# Side-chain chemistry at a nanobody interface with FlgB

A surface that mixes aliphatic and charged side chains poses a double problem: a binder must shield the former from water without leaving the latter buried and unpaired. The site examined here, on the flagellar basal body rod protein FlgB from Bacillota, was such a surface, largely helical and bordered by strand and loop residues.

Target sequence: MSGLFSDTTLVALEKALDASGMRQKVIAHNIANVNTSGFKRSYVAFEEELQQALGRNRRLGLRRLDARHMGPARNLQEVQPQVKRDLSTSMRPDGNNVDIDLENTELAINSIMYNTAATRLNQKLQQLRYIINGGR

Starting nanobody (VHH) sequence: QVQLVESGGGLVQAGGSLRLSCAASGITVSSYNMGWYRQAPGKERELVAGIISFNGSTYYADSVKGRFTISRDNAKNTVYLQMNSLKPEDTAVYYCAAREAFIPHPKYWGQGTQVTVSS

Computed backbone of the complex, before any changes:
Amino acid sequence: MSGLFSDTTLVALEKALDASGMRQKVIAHNIANVNTSGFKRSYVAFEEELQQALGRNRRLGLRRLDARHMGPARNLQEVQPQVKRDLSTSMRPDGNNVDIDLENTELAINSIMYNTAATRLNQKLQQLRYIINGGR
Amino acid sequence: QVQLVESGGGLVQAGGSLRLSCAASGITVSSYNMGWYRQAPGKERELVAGIISFNGSTYYADSVKGRFTISRDNAKNTVYLQMNSLKPEDTAVYYCAAREAFIPHPKYWGQGTQVTVSS
């Protein structure tokens, strides 16, 4: 009971969905600019910062049942996906560094990761509803 | 501890072939976007080839397309770069690297192996 109501897993899943939603938009924008001279693609950085926040929780030795004390959920809640520019040199003569095949591959992978996170979130919410309703 | 150890470099005549190997420990090569980079003297390190962890898709720098092939052997936890029709312009230190999905710059690098192509 106690772990589900302060569950860092729920916060992490919500952040993952936000990051994946943002990434879908960024990838679509890159694809839309495949013919824009001088365009530099963007990407979304998220997963490393999330892992660091979760690792900090373990290093501090916090009790899993009282995340409010050290704010691991607060530190995790501060983790935000960041849009960054990929300024890498393009082999294209127009300076555009979009590779449409790679962008489409990343879009497909991101869609699978989004669906996985959404499924796990729904499972956690169903588990929470069952506990709150006393198994009825 | 993650280690990427390259091997297979050496001196070869133009038109020849080499096969580079990257043995990984501390990570599973199938879980990372593995790649090969090269750096010629006085130049920036550049991408040569990569393989996407999720579906095995490969991609190449235009300068090596049709001549180089990246592959991986998950059972041996090893990534390969087959280099055919080598040119003097391919002379460089070749590095194996591992990057996380969606992140363009690698998280882990190997020490590099020298490839020298003589004319």

All structures and binding outcomes were computed predictions, with no experimental measurement behind them. Residues were numbered sequentially along each chain, not by an antibody scheme.

In the starting model, the binder's CDR2 placed Ile52 on target Thr105, Phe54 on target Ile109 and Ile112, and Tyr59 on target Leu102. In CDR3, Phe102 lay against the target's helices, while Ile103 and Pro104 met target Tyr43. Each candidate was compared with the working design, the best binder up to that point.

## Tyr59→Asn, Phe102→Val and Pro104→Ser

With Tyr59→Asn, Phe102→Val and Pro104→Ser, predicted affinity fell sharply, and the starting design was retained. Phe102 had rested against target Arg23, Glu106, Ile109, Asn110 and Met113, and Tyr59 against target Leu102. Removing both rings plausibly sacrificed buried surface, although the candidate could not be placed reliably enough to show new contacts.

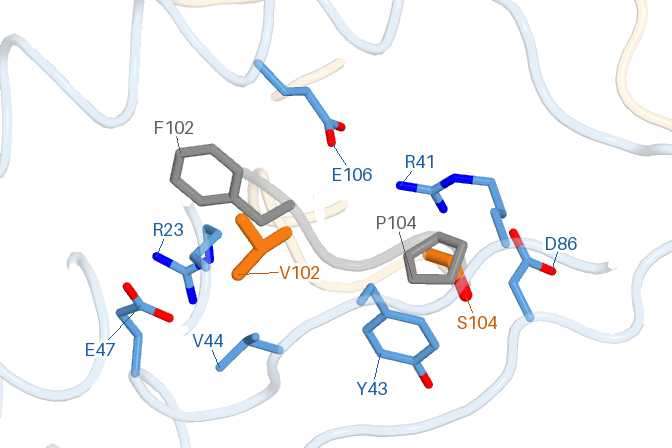
Phe102→Val and Pro104→Ser overlaid on the earlier pose, with old side chains gray, new ones orange and target residues, including Arg23, Tyr43 and Glu106, blue. Throughout, dashed lines are the polar contacts of just the one model drawn; the text counts only contacts that most of the models share.

## Phe102→Trp, Ile103→Leu and Pro104→Ser

Carrying Phe102→Trp, Ile103→Leu and Pro104→Ser, the binder was predicted to be severely impaired relative to the working design. These CDR3 positions had spanned the target's helices and its Tyr43, Ala45 and Asp86. A larger ring, altered branching and a looser backbone may have spoiled that fit, but no dependable complex emerged.

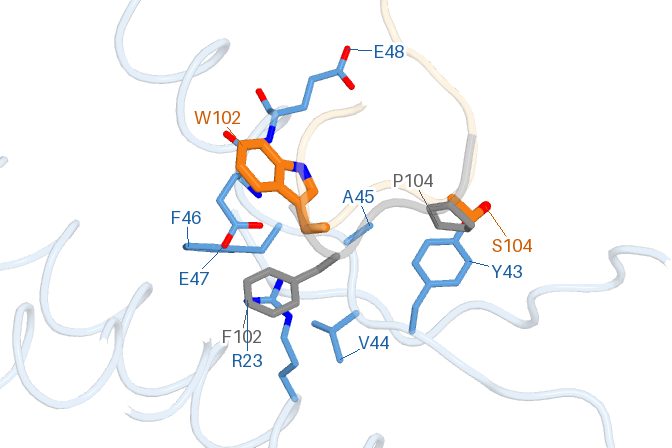
Phe102→Trp and Pro104→Ser superimposed on the earlier pose, near target Arg23, Tyr43 and Glu47.

## Val29→Ile, Ile52→Arg and Phe54→Ile

When Val29→Ile, Ile52→Arg and Phe54→Ile were applied, binding was expected to weaken. Position 29 in CDR1 made no stable contact in either form. Arg52 still lay on target Thr105, bringing a charge but forming no salt bridge, while Ile54 kept target Ile109 and exchanged Ile112 for Met113. The cost could not be assigned to one mutation.

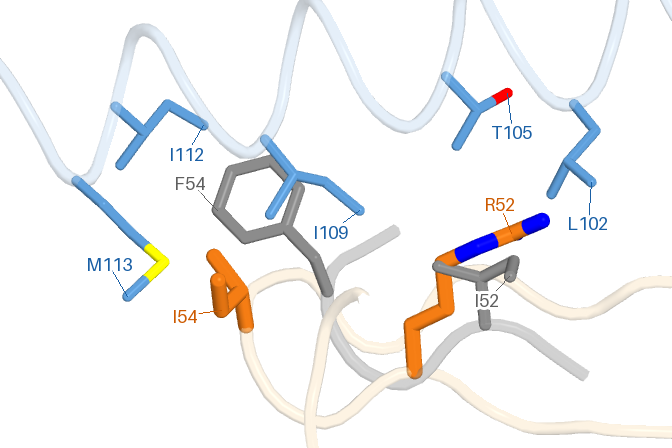
Phe54→Ile and Ile52→Arg beside target Thr105, Ile109, Ile112 and Met113.

## Glu100→Pro, Phe102→Ile and Ile103→Val

For Glu100→Pro, Phe102→Ile and Ile103→Val, computed affinity was far lower. Binder Glu100 had sat near the similarly charged target Glu48. Any relief of that repulsion was perhaps outweighed by a constrained backbone and smaller side chains facing the target's helices and Tyr43, though the new geometry remained uncertain.

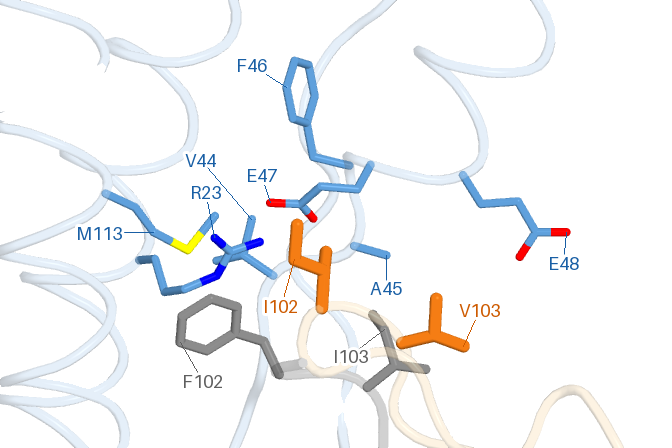
Phe102→Ile and Ile103→Val laid over the earlier pose, near target Arg23, Ala45 and Met113.

## Phe54→Tyr, Glu100→Asp and Pro104→Ile

Bearing Phe54→Tyr, Glu100→Asp and Pro104→Ile, the nanobody was predicted to bind much less well than the working design. No credible arrangement was found. The mutations added a hydroxyl where the binder had met target Ile109 and Ile112, kept an acid at the position near target Glu48, and removed the proline touching target Tyr43 and Asp86; any might have contributed.

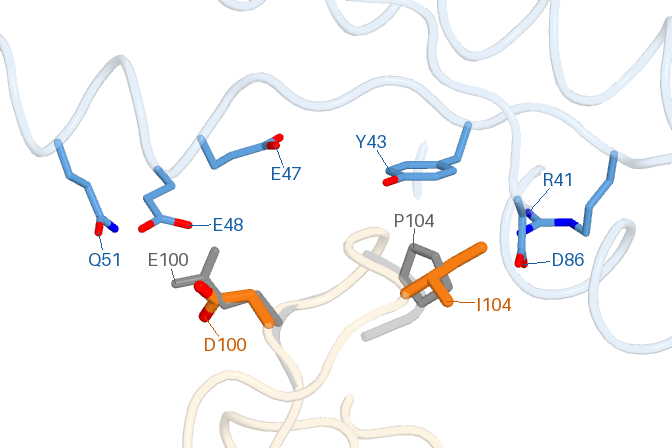
Pro104→Ile and Glu100→Asp mapped onto the earlier pose, near target Tyr43, Glu48 and Asp86.

## Ser57→Asn, Tyr59→Pro and Ile103→Leu

Once Ser57→Asn, Tyr59→Pro and Ile103→Leu were introduced, association was expected to weaken greatly. Ser57 had only grazed target Thr105, whereas Tyr59 had covered target Leu102 and Ile103 had met target Tyr43 and Ala45. Proline lacks both an aromatic ring and a backbone hydrogen-bond donor, making it a suspect, but no trustworthy pose supported that inference.

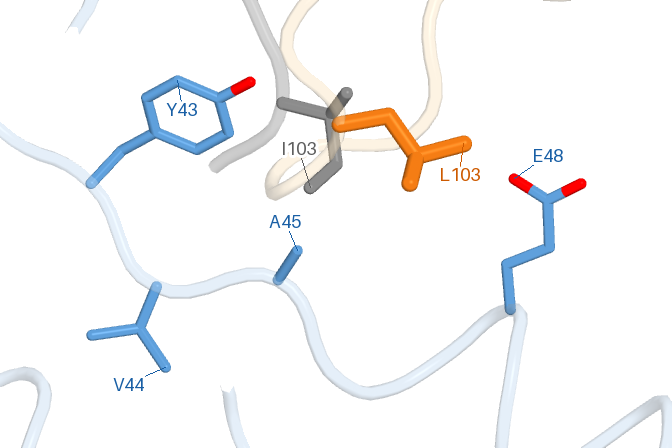
Ile103→Leu overlaid on the earlier pose, beside target Tyr43, Val44 and Ala45.

## Val29→Ile, Phe54→Ile and His105→Tyr

Under Val29→Ile, Phe54→Ile and His105→Tyr, predicted affinity went down, leaving the starting design in place. Ile29 found no steady partner, Tyr105 brushed target Tyr43 as histidine had, and Ile54 again traded target Ile112 for Met113. New contacts appeared elsewhere, including a salt bridge from binder Lys65 to target Asp101, so the contacts did not readily explain the decline.

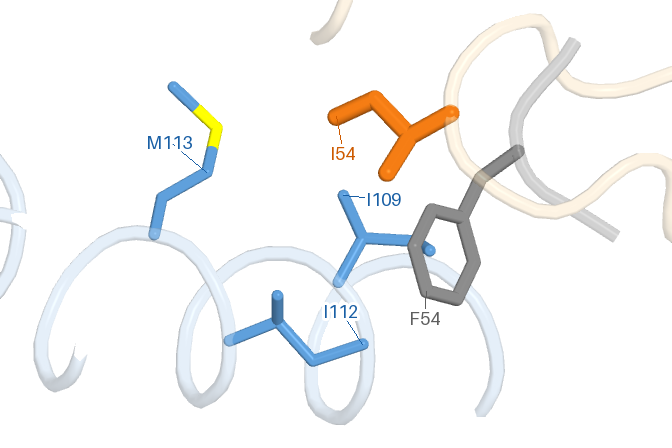
Phe54→Ile against target Ile109, Ile112 and Met113.

## Ile52→Tyr, Glu100→Gly and Pro104→Arg

Carrying Ile52→Tyr, Glu100→Gly and Pro104→Arg, the binder was improved in predicted binding and became the working design. Tyr52 extended the old contact with target Thr105 to Glu106 and Ile109. Gly100 made no lasting contact but removed the acid near target Glu48. Arg104 left proline's partners, target Tyr43 and Asp86, to lie along target Arg41 and Leu102 and form salt bridges with Glu103 and Glu106, despite the positive charge of Arg41.

Elsewhere, binder Leu47 reached target Leu102, Phe54 added target Met113, and Tyr59 hydrogen-bonded to target Asp99. Broader packing and better charge matching probably both helped, although no mutation was tested alone.

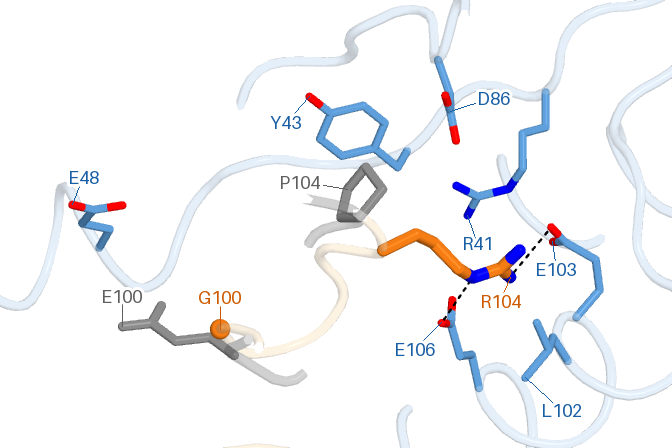
Pro104→Arg and Glu100→Gly among target Arg41, Glu48, Glu103 and Glu106.

## Tyr52→Leu, Arg104→Pro and Lys107→Arg

When Tyr52→Leu, Arg104→Pro and Lys107→Arg were applied to this new design, binding was expected to weaken drastically. The candidate had no well-defined placement. Proline could not replace the arginine's bridges to target Glu103 and Glu106, and leucine offered the helix less surface than tyrosine. Whether Arg107 preserved the lysine's bridge to target Glu48 was unknown.

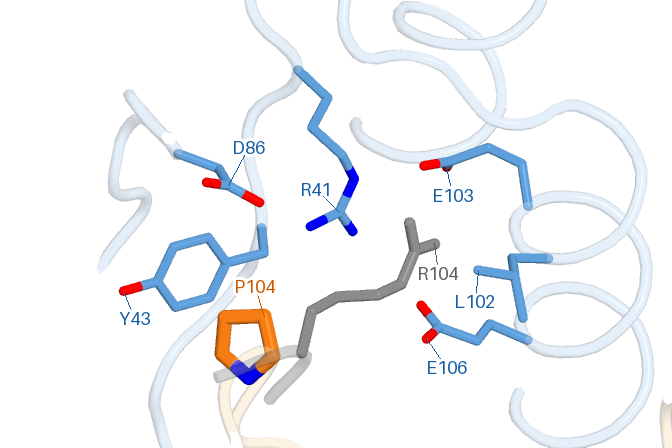
Arg104→Pro superimposed on the earlier pose, near target Leu102, Glu103 and Glu106.

## Tyr52→Ile, Phe54→Ile and Arg104→Pro

With Tyr52→Ile, Phe54→Ile and Arg104→Pro, computed affinity dropped steeply. Both rings over target Ile109 were removed along with the salt-bridging arginine, and no reliable complex resulted. Binder Gly100 remained, suggesting that relief of repulsion was insufficient to sustain this combination.

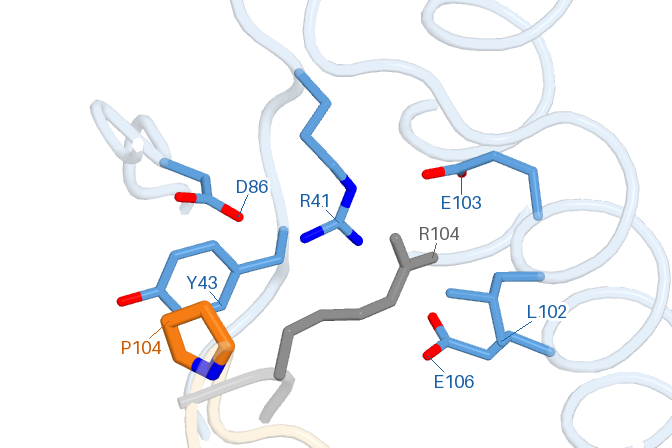
Arg104→Pro laid over the earlier pose, with target Arg41, Tyr43, Glu103 and Glu106.

## Tyr32→Asn, Ser57→Gln and Tyr108→Asn

Bearing Tyr32→Asn, Ser57→Gln and Tyr108→Asn, the binder was predicted to be greatly impaired against the working design. Positions 32 in CDR1 and 108 in CDR3 had no stable target contact before or after. Gln57 settled on target Thr105, whereas serine had skimmed target Ile109. Binder Tyr52 gained a hydrogen bond to target Glu106, and Ile103 lost target Tyr43. These modest shifts did not explain so large a loss.

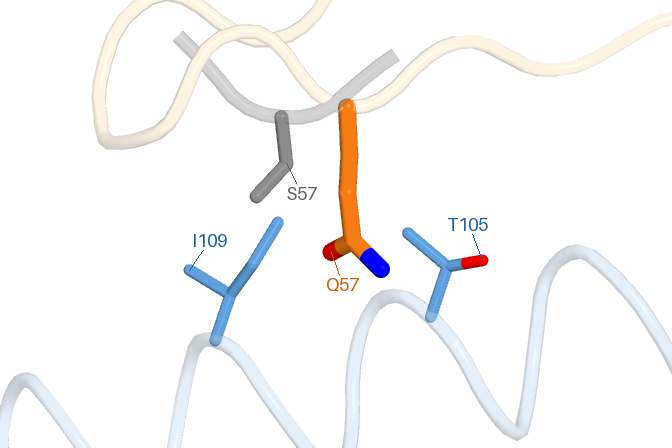
Ser57→Gln beside target Thr105 and Ile109.

## Tyr52→Ala, Asn55→Leu and Tyr59→Leu

After Tyr52→Ala, Asn55→Leu and Tyr59→Leu, the hold on the target was expected to loosen severely. Asn55 had been marginal to target Ile109 and Ile112, but Tyr52 had covered the helix and Tyr59 had engaged target Asp99, Asp101 and Leu102. Lost aromatic packing and hydrogen bonding offered a likely explanation, though the new contacts were unresolved.

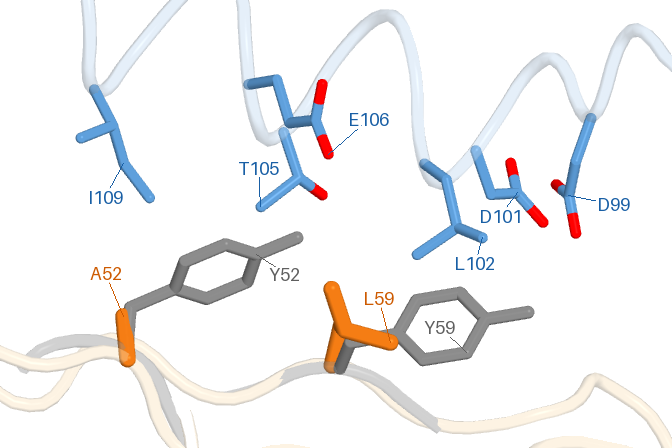
Tyr59→Leu and Tyr52→Ala mapped onto the earlier pose, near target Asp99, Leu102, Thr105 and Ile109.

## Tyr59→Lys, Arg99→Tyr and Ala101→Lys

For Tyr59→Lys, Arg99→Tyr and Ala101→Lys, predicted affinity was far down. Tyr59 had bonded to target Asp99, Arg99 had lightly touched target Glu106, and Ala101 had rested on target Glu47. The lysines yielded no convincing pose despite these nearby acids, suggesting that added positive charge could not substitute for fit.

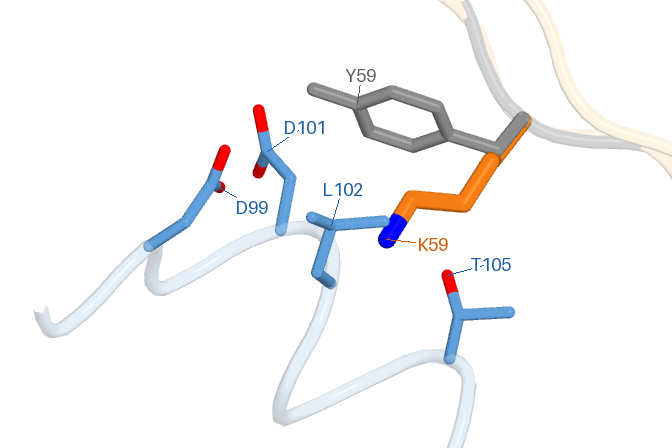
Tyr59→Lys overlaid on the earlier pose, near target Asp99, Asp101 and Leu102.

## Phe54→Val, Phe102→Gln and Arg104→Ala

Carrying Phe54→Val, Phe102→Gln and Arg104→Ala, the nanobody was modelled as binding far more weakly than the working design. Both phenylalanines had covered target Ile109 and Met113, and the arginine had paired with target Glu103 and Glu106. Nonpolar and ionic contacts were probably lost together, although the binder's position was uncertain.

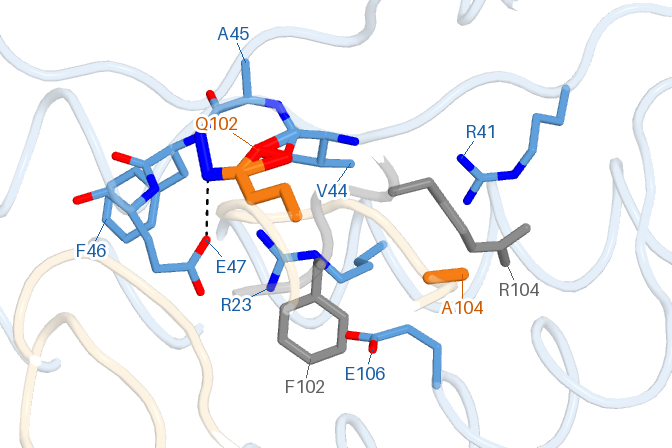
Phe102→Gln and Arg104→Ala with target Arg23, Arg41, Glu47 and Glu106.

## Tyr32→Asn, Phe54→Ile and Tyr108→Asn

When Tyr32→Asn, Phe54→Ile and Tyr108→Asn were applied, binding was expected to strengthen, and all three entered the working design. Ile54 retained target Ile109, Ile112 and Met113, whereas in the starting background it had missed Ile112. Asn32 newly grazed target Gln51, and Asn108 still had no steady partner.

Binder Tyr52 gained a hydrogen bond to target Glu106, and Ala101 and His105 replaced Ile103 against target Tyr43. Packing was lost between Tyr59 and target Asp101, and between Ala101 and target Glu47. The same asparagines had fared badly alongside Gln57, and Ile54 in other combinations, so their effects apparently depended on context.

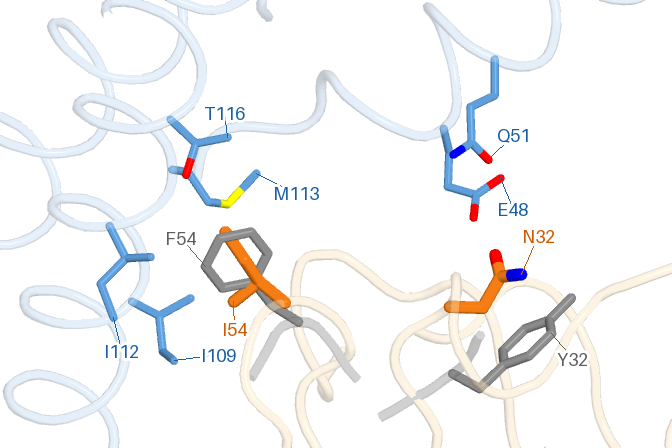
Phe54→Ile and Tyr32→Asn with target Gln51, Ile109, Ile112 and Met113.

## Asn55→Arg, Tyr59→Trp and Arg104→Ser

With Asn55→Arg, Tyr59→Trp and Arg104→Ser, computed affinity fell heavily. Serine could not form salt bridges with target Glu103 and Glu106, tryptophan lacked tyrosine's hydroxyl for target Asp99, and Arg55 charged a position bordering target Ile109 and Ile112. Without a secure pose, these possible costs remained conjectural.

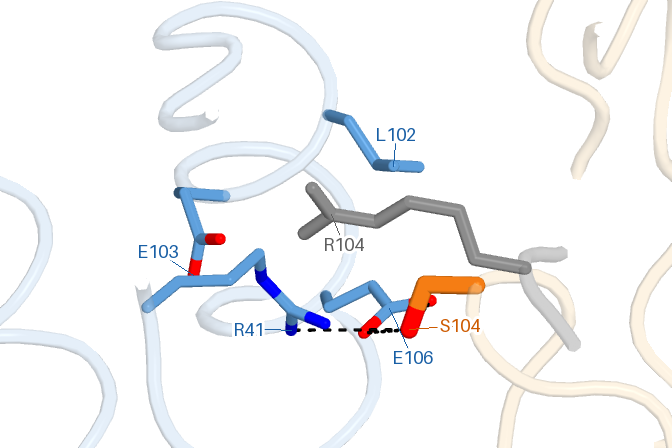
Arg104→Ser beside target Arg41, Leu102, Glu103 and Glu106.

## Asn32→Lys, Ser57→Glu and Arg104→Trp

Bearing Asn32→Lys, Ser57→Glu and Arg104→Trp, the binder was predicted to be much poorer than the working design, which was kept. Asn32 and Ser57 had only skirted target Gln51 and Ile109, respectively. Tryptophan supplied bulk without arginine's charge, plausibly leaving target Glu103 and Glu106 unpaired, but the complex could not be modelled with confidence.

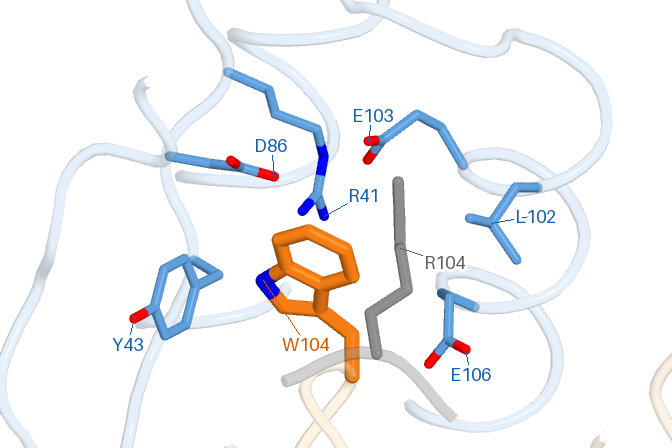
Arg104→Trp among target Arg41, Tyr43, Glu103 and Glu106.

## The final design and what the predictions favored

The best design combined Tyr32→Asn, Ile52→Tyr, Phe54→Ile, Glu100→Gly, Pro104→Arg and Tyr108→Asn. It was predicted to bind far better than the starting nanobody, and its interface was modelled with moderate confidence.

Final sequence: QVQLVESGGGLVQAGGSLRLSCAASGITVSSNNMGWYRQAPGKERELVAGIYSINGSTYYADSVKGRFTISRDNAKNTVYLQMNSLKPEDTAVYYCAARGAFIRHPKNWGQGTQVTVSS

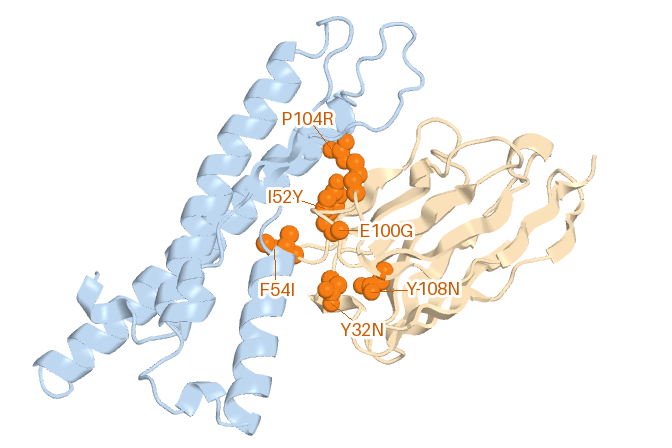
The final complex, with FlgB pale blue, the nanobody pale orange and side chains differing from the start as orange spheres.

The predictions favored nonpolar cover for the target helix running from Leu102 to Met113. The binder supplied it through Phe102, a hydrophobic residue at 54 able to reach target Ile109, Ile112 and Met113, and tyrosines at 52 and 59, which also hydrogen-bonded to target Glu106 and Asp99, respectively. Binder Ala101 and His105 covered target Tyr43.

They also favored well-placed positive charges: binder Arg104 with target Glu103 and Glu106, Arg99 with target Glu48, and framework Lys65 with target Asp101, together with glycine in place of the acid at binder position 100.

Because mutations came in groups, these preferences remained inferences. Nevertheless, every candidate that replaced binder Tyr59 or Phe102, or removed Tyr52 or Arg104 once present, was predicted to bind far worse. Those were the clearest changes to avoid, even where the replacement was another hydrophobic or aromatic residue.